Q: What surface of the target does this antibody Fv cover?

A: A mostly helical, arginine-rich patch on an HPt domain-containing protein from Pseudomonas. All structures and outcomes here are computed by comparing predicted interfaces, not measured.

Q: The target sequence is: MVTRVFSNQVPVLKLAPSPPPPLVEAPACCAGAIAWPTRARLIDIFGSDEMVNRALASLMDEAREDNALLDLAQARADASLVVERLHRLVGSLAFVGGVDLERRAEQLIARVQARGVVANMPQLQVFQRNLRVYIAYLSRL

The starting binder is: VH: QVQLQQPGAELVMPGASVKLSCKASGYTFTDHDMHWVKQRPGEGLEWIGEIDPGLGITNDNQKFKGKATLTVDKSSSTAYMQLSSLTSEDSAVYYCARDKLTPKYGGPIDYWGQGTSVTVSS VL: DIQMTQSPSSLSASLGGKVTITCKASQDINKNLAWYQHKPGKGPRLLIHYASKLAPGIPSRFSGSGSGRDYSFSISNLEPVDIATYYCLQLTNPLTFGAGTKLELK

In silico complex, binder last:
């Protein structure tokens, strides 16, 4: 792993602390900002407490796998694998209302297709950190 | 109507620094990267770098490392490029340009400012 | 870095005619190539992106093609407003422009 990619960009990476709400990088940071789902809302969507448990378990397992494969794809500078895993995450995040992460994943797909993996590793790593925070939130619902 | 507004000209002394501005309007500033491009008189176009305005992360042409520093002010939808230690080689027109970042085809750089003409006086 | 070899450096053609400009990349750029028109005192104008896709508002007399390392750009039915310098830009990292082609009408 090349540290020089991150040394010039270290000040930017500190933009991703770990407080519970916010992906404040989204322009929808205003009043009515995108809220993470509540369990009550998910029960409305999925119909029962048991269905929510099953849906969240499946989503979290898939997201953890996709995040691990994003690590592998970055290590190989494999743009196709990065894009493939981000597309899967777009679908998963849309399903449970991860709207800001979904939007960011779509932007990253465009960025990687345009500029490749190495140029976008800092943005990918911020996304992956924020995804881990979101998964942890979902695990406590 | 996407617009990128740049000052027309800057006259600067050798060895000084200058901070060029590019004010964006007509779109969500943080959704699109901003590129900077140099053109010396009678010469072609040269890419300096790009900035992700949402995160402040840059992707810089190695040739301009130490010369050009890209920043943004999200509250004013303005991108900046600071050029340091100016020499006559830095006399050029500098353009900002928006990257559309469309998912299917990569991002065309679709809208350009009119350019700022920087003259480094002797 | 990817070098873009743009040919020719200058062109002279008649009204109503057709011209073709080429760009060759030093390695495969997978159609990540755009064509720009640049007139003095103005910012460049996007004509073609992803090698062959016409930008919004650009007349169909402009066209592009190519893949891999070899790309072509053509203007048919030349008009006086087409007097300009034309550049290709490859959009893999780092971005590099061709040297430009200055178009004049006879």
């Amino acid at each position: 792993m090349v540290t020089r990619v991150f040394s010039n960009q270290v000040p930017v990476l500190k933009l991703a602390p770990s407080p519970p709400p916010p992906l404040v990088e989204a322009p929808a940071c205003c009043a009515g900002a995108i809220a993470w789902p509540t369990r009550a809302r998910l029960i409305d969507i999925f119909g029962s407490d048991e269905m929510v448990n099953r849906a969240l378990a499946s989503l979290m397992d898939e997201a953890r796998e996709d995040n691990a494969l994003l690590d592998l794809a970055q290590a190989r500078a494999d743009a196709s694998l990065v894009v493939e895993r981000l597309h899967r995450l777009v679908g998963s995040l849309a399903f449970v209302g991860g709207v800001d992460l979904e939007r960011r994943a779509e932007q990253l797909i465009a960025r990687v297709q345009a500029r490749g993996v190495v140029a976008n590793m800092p943005q990918l790593q911020v996304f992956q950190r924020n995804l881990r925070v979101y998964i942890a939130y979902l695990s406590r619902l | 109507q996407v617009q990128l507004q740049q000052p027309g000209a800057e006259l600067v002394m050798p060895g000084a620094s200058v901070k060029l501005s590019c004010k964006a309007s007509g779109y969500t500033f943080t959704d699109h990267d901003m590129h900077w491009v140099k053109q010396r008189p009678g010469e072609g176009l040269e890419w300096i770098g790009e900035i992700d305005p949402g995160l402040g992360i840059t992707n810089d042409n190695q040739k301009f490392k130490g010369k050009a520093t890209l920043t943004v002010d999200k509250s004013s939808s303005t991108a900046y490029m600071q050029l340091s230690s100016l020499t006559s080689e830095d006399s050029a027109v500098y353009y900002c340009a928006r990257d559309k970042l469309t998912p299917k085809y990569g991002g065309p750089i679709d809208y350009w400012g009119q350019g700022t003409s920087v003259t480094v006086s002797s | 870095d990817i070098q873009m070899t743009q040919s020719p450096s200058s062109l002279s053609a008649s009204l109503g005619g057709k011209v073709t400009i080429t760009c060759k990349a030093s390695q495969d750029i997978n159609k990540n190539l755009a064509w720009y028109q640049h007139k003095p005192g103005k910012g460049p104008r996007l004509l073609i992106h992803y090698a062959s896709k016409l930008a919004p508002g650009i007349p169909s007399r402009f066209s592009g093609s190519g893949s891999g390392r070899d790309y072509s750009f053509s203007i048919s039915n030349l008009e006086p407003v087409d007097i300009a310098t034309y550049y290709c830009l490859q959009l893999t990292n780092p971005l590099t422009f061709g040297a430009g082609t200055k178009l004049e009408l006879k």

How are residues labelled?

A: HC and LC mark the binder's heavy and light chains. Numbering is sequential along each chain.

Q: The first trial changes HC Leu55, which rests against target Gln123 and Val126. How would you describe the impact of HC L55N on binding?

A: Negative, most likely. No reliable pose emerges, but polar asparagine may be a poor substitute for leucine's hydrophobic contact.

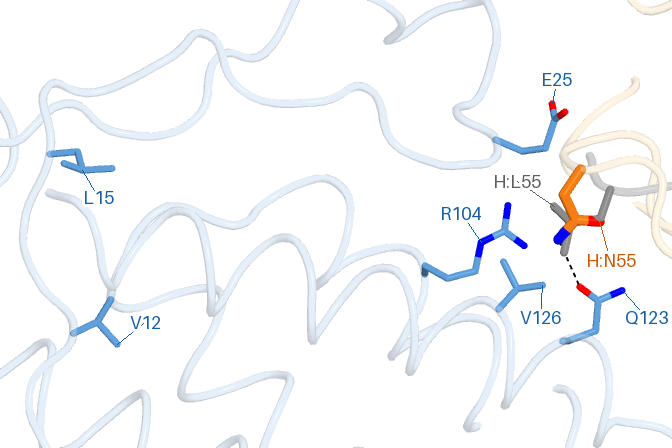
HC L55N near target Gln123 and Val126, with the old side chain gray, the new one orange and target residues blue. Here and below, any dashes link polar atoms that lie close in one sampled model; only those that persist from model to model count as bonds in the text.

Q: HC Leu101 lies against target Arg111. What happens to binding in the HC L101F variant?

A: It likely stays put. Phenylalanine keeps that contact and adds target Ala110, but HC Glu50 stops packing against target Arg115, perhaps cancelling any benefit.

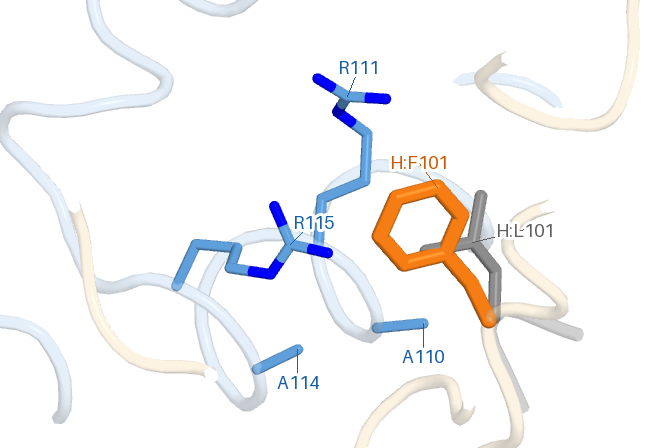
HC L101F beside target Ala110 and Arg111.

Q: HC Gly107 has no steady target contact. Is HC G107W a gain or a loss for binding?

A: A predicted loss, with no dependable pose. The loop may need glycine's small size or flexibility.

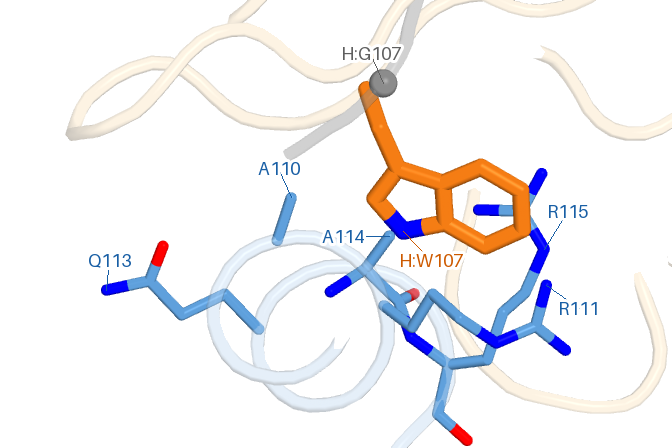
HC G107W laid onto the parent's pose, near target Ala110 and Ala114.

Q: HC Gly54 also lacks a steady partner. How would you describe the impact of HC G54E?

A: Positive, most likely, and this becomes the parent sequence. Glutamate forms a salt bridge with target Arg103. HC Pro103 gains contact with target Glu106, while HC Glu50 loses its packing against target Arg115. A side chain long enough to reach the target probably helps.

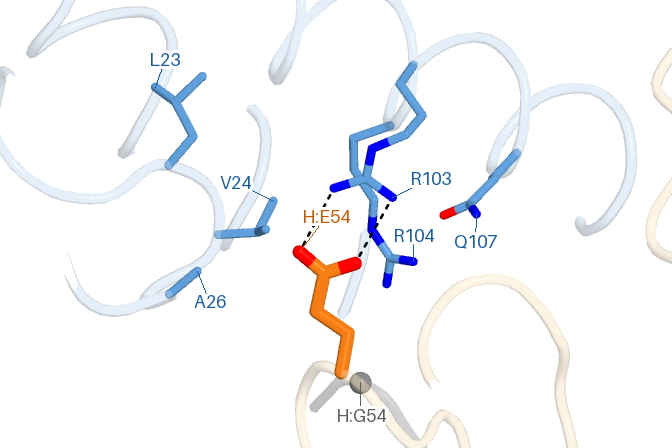
HC G54E beside target Arg103 and Arg104.

Q: What happens to binding when HC E54W replaces that new partner of target Arg103?

A: It likely stays put, so glutamate remains. Tryptophan instead lies against target Pro27, Ala28, Cys29 and Arg104, and the HC Pro103 contact disappears. Broad packing apparently makes up for the salt bridge.

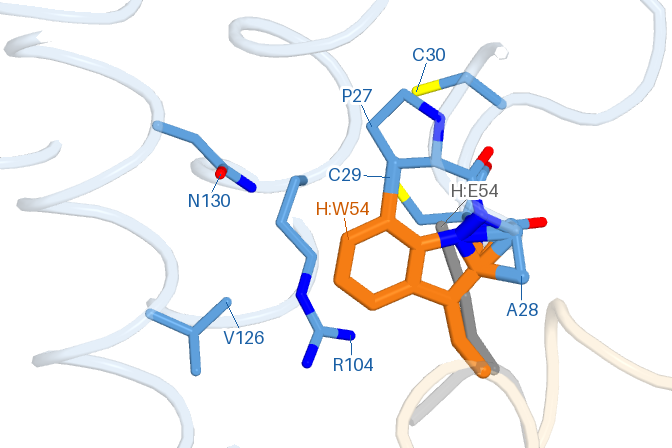
HC E54W near target Pro27, Ala28, Cys29 and Arg104.

Q: LC Thr92 only grazes target Ala114 and Arg115. Is LC T92G a gain or a loss, in your view?

A: A predicted gain, and it joins the parent sequence. Glycine is just as peripheral, but LC Asn32 gains a hydrogen bond to target Ala114's backbone and LC Asn93 meets target Ala119. HC Asp31's backbone bond to target Gln107 is lost, as is HC Pro103's contact. Glycine may let neighbouring residues settle more favorably.

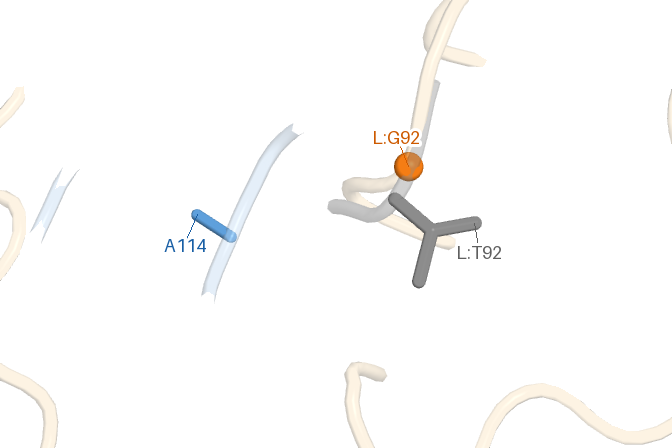
LC T92G near target Ala114.

Q: HC Asp99 forms a salt bridge with target Arg115. What impact would you expect from HC D99E?

A: Negligible, most likely. The bridge persists, HC Asp31 regains its backbone bond, and HC Leu101 adds target Gln107 and Ala110. Charge seems to matter more than length here, and aspartate stays.

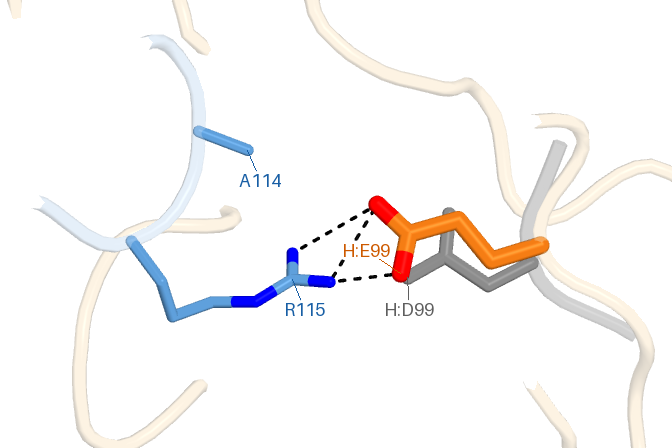
HC D99E beside target Ala114 and Arg115.

Q: HC Ile57 sits against target Pro122 and Gln123. What happens to binding with HC I57F?

A: It likely goes down. Phenylalanine keeps both contacts and reaches target Val126, and HC Asp31 regains its backbone bond, but LC Asn93 leaves target Ala119. The bulkier ring may disturb the fit elsewhere.

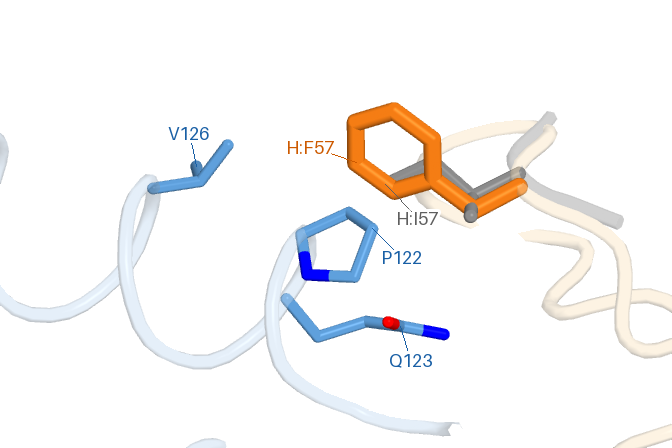
HC I57F beside target Pro122, Gln123 and Val126.

Q: HC Asp33 pairs with the charge of target Arg111. Is HC D33V a gain or a loss?

A: A large predicted loss. The variant cannot be placed with confidence, but valine presumably leaves that arginine short of an important countercharge.

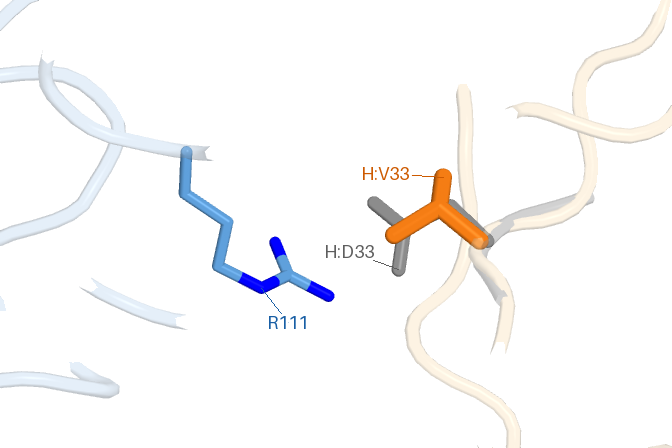
HC D33V laid onto the parent's pose, beside target Arg111.

Q: HC Pro108 makes no consistent contact with the target. How would you describe the impact of HC P108A?

A: Negligible, most likely. Alanine makes none either, suggesting the loop can manage without proline's rigidity. The parent sequence is unchanged.

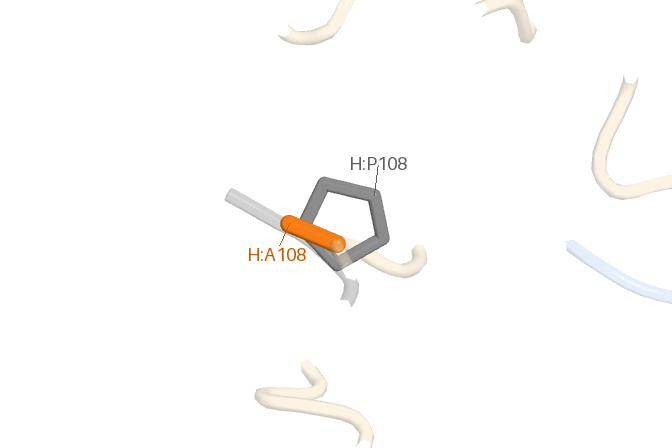
HC P108A, with no target residue close enough to draw.

Q: Returning to HC Leu101, against target Arg111, what happens to binding with HC L101V?

A: It likely drops sharply, and no trustworthy pose results. Since phenylalanine is tolerated, valine may be too short, or its branching next to the backbone may strain the loop.

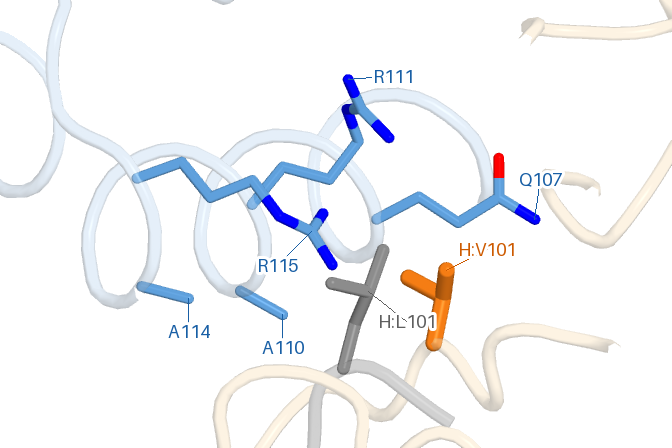
HC L101V near target Gln107, Ala110 and Arg111.

Q: LC Leu91 hydrogen-bonds to target Arg115 through its own backbone. Is LC L91N a gain or a loss?

A: A predicted gain, carried into the parent sequence. Asparagine keeps that bond and adds a side-chain hydrogen bond to the same arginine, while HC Leu101 picks up target Gln107 and Ala110. An amide probably suits this charged neighbour better than a hydrocarbon does.

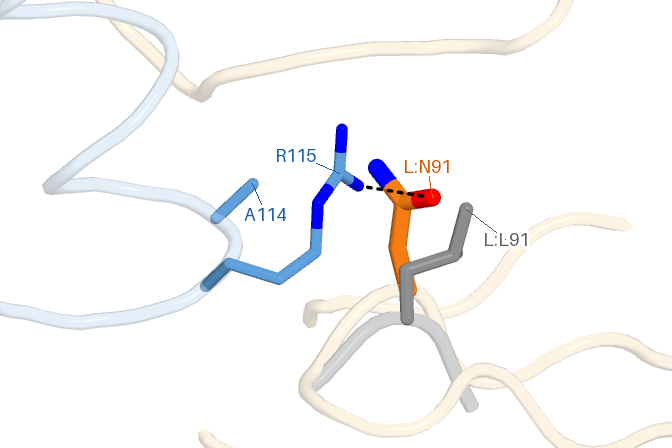
LC L91N beside target Ala114 and Arg115.

Q: How would you describe the impact of HC I57T, at the isoleucine touching target Pro122 and Gln123?

A: Negative, most likely. Threonine hydrogen-bonds to target Gln123 but gives up the packing. Together with the phenylalanine trial, this suggests a preference for a medium-sized hydrophobic side chain.

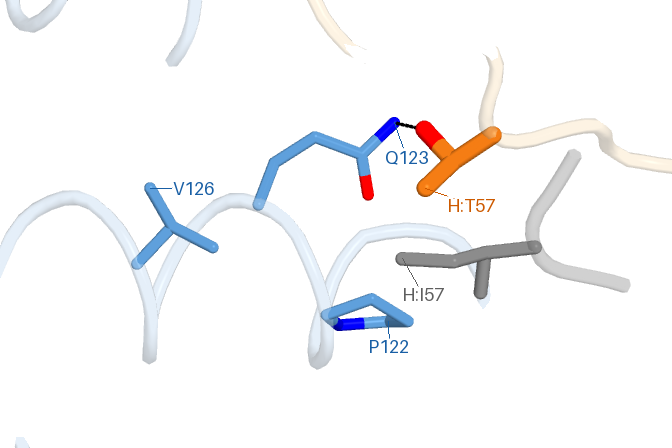
HC I57T beside target Pro122, Gln123 and Val126.

Q: HC Gly106 just brushes target Ala110, Gln113 and Ala114. What happens to binding with HC G106N?

A: It likely falls steeply. Asparagine finds no steady partner, and HC Leu101 loses target Gln107. These contacts hardly explain so large a drop; the loop may need glycine's backbone freedom.

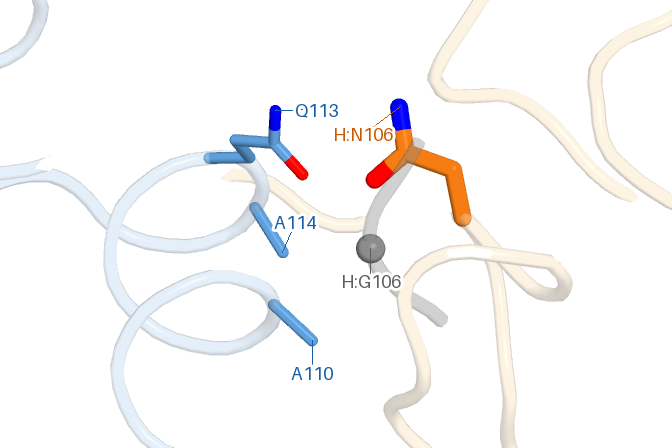
HC G106N near target Ala110, Gln113 and Ala114.

Q: Which design is best overall?

A: The one carrying the mutations HC G54E, LC T92G and LC L91N. It is predicted to bind far better than the start, with a confidently modelled interface.

Its sequence is: VH: QVQLQQPGAELVMPGASVKLSCKASGYTFTDHDMHWVKQRPGEGLEWIGEIDPELGITNDNQKFKGKATLTVDKSSSTAYMQLSSLTSEDSAVYYCARDKLTPKYGGPIDYWGQGTSVTVSS VL: DIQMTQSPSSLSASLGGKVTITCKASQDINKNLAWYQHKPGKGPRLLIHYASKLAPGIPSRFSGSGSGRDYSFSISNLEPVDIATYYCLQNGNPLTFGAGTKLELK

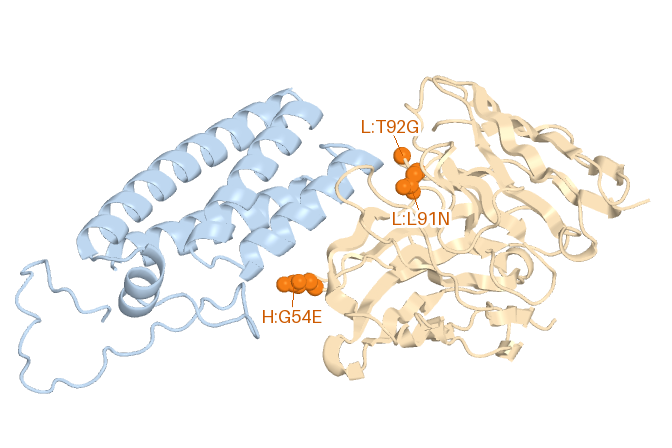
The final complex, with the target pale blue, the binder pale orange and side chains that differ from the start as orange spheres.

Q: What does this target want from a binder?

A: The predictions favor acidic side chains facing its arginines: HC Asp31 and HC Glu54 at target Arg103, HC Asp52 and HC Glu54 at target Arg104, HC Asp33 and HC Asp52 at target Arg111, and HC Glu50 and HC Asp99 at target Arg115, supported by LC Asn91's amide. Tryptophan at HC 54 or glutamate at HC 99 does about as well.

They also favor hydrophobic packing, with HC Leu55 against target Val126, HC Ile57 against target Pro122 and Gln123, and leucine or phenylalanine at HC 101 against target Arg111. Glycine is preferred at HC 106, HC 107 and LC 92. They argue against enlarging those glycines, replacing HC Asp33 or HC Leu101 with valine, making HC 55 or HC 57 polar, or putting a bulky ring at HC 57.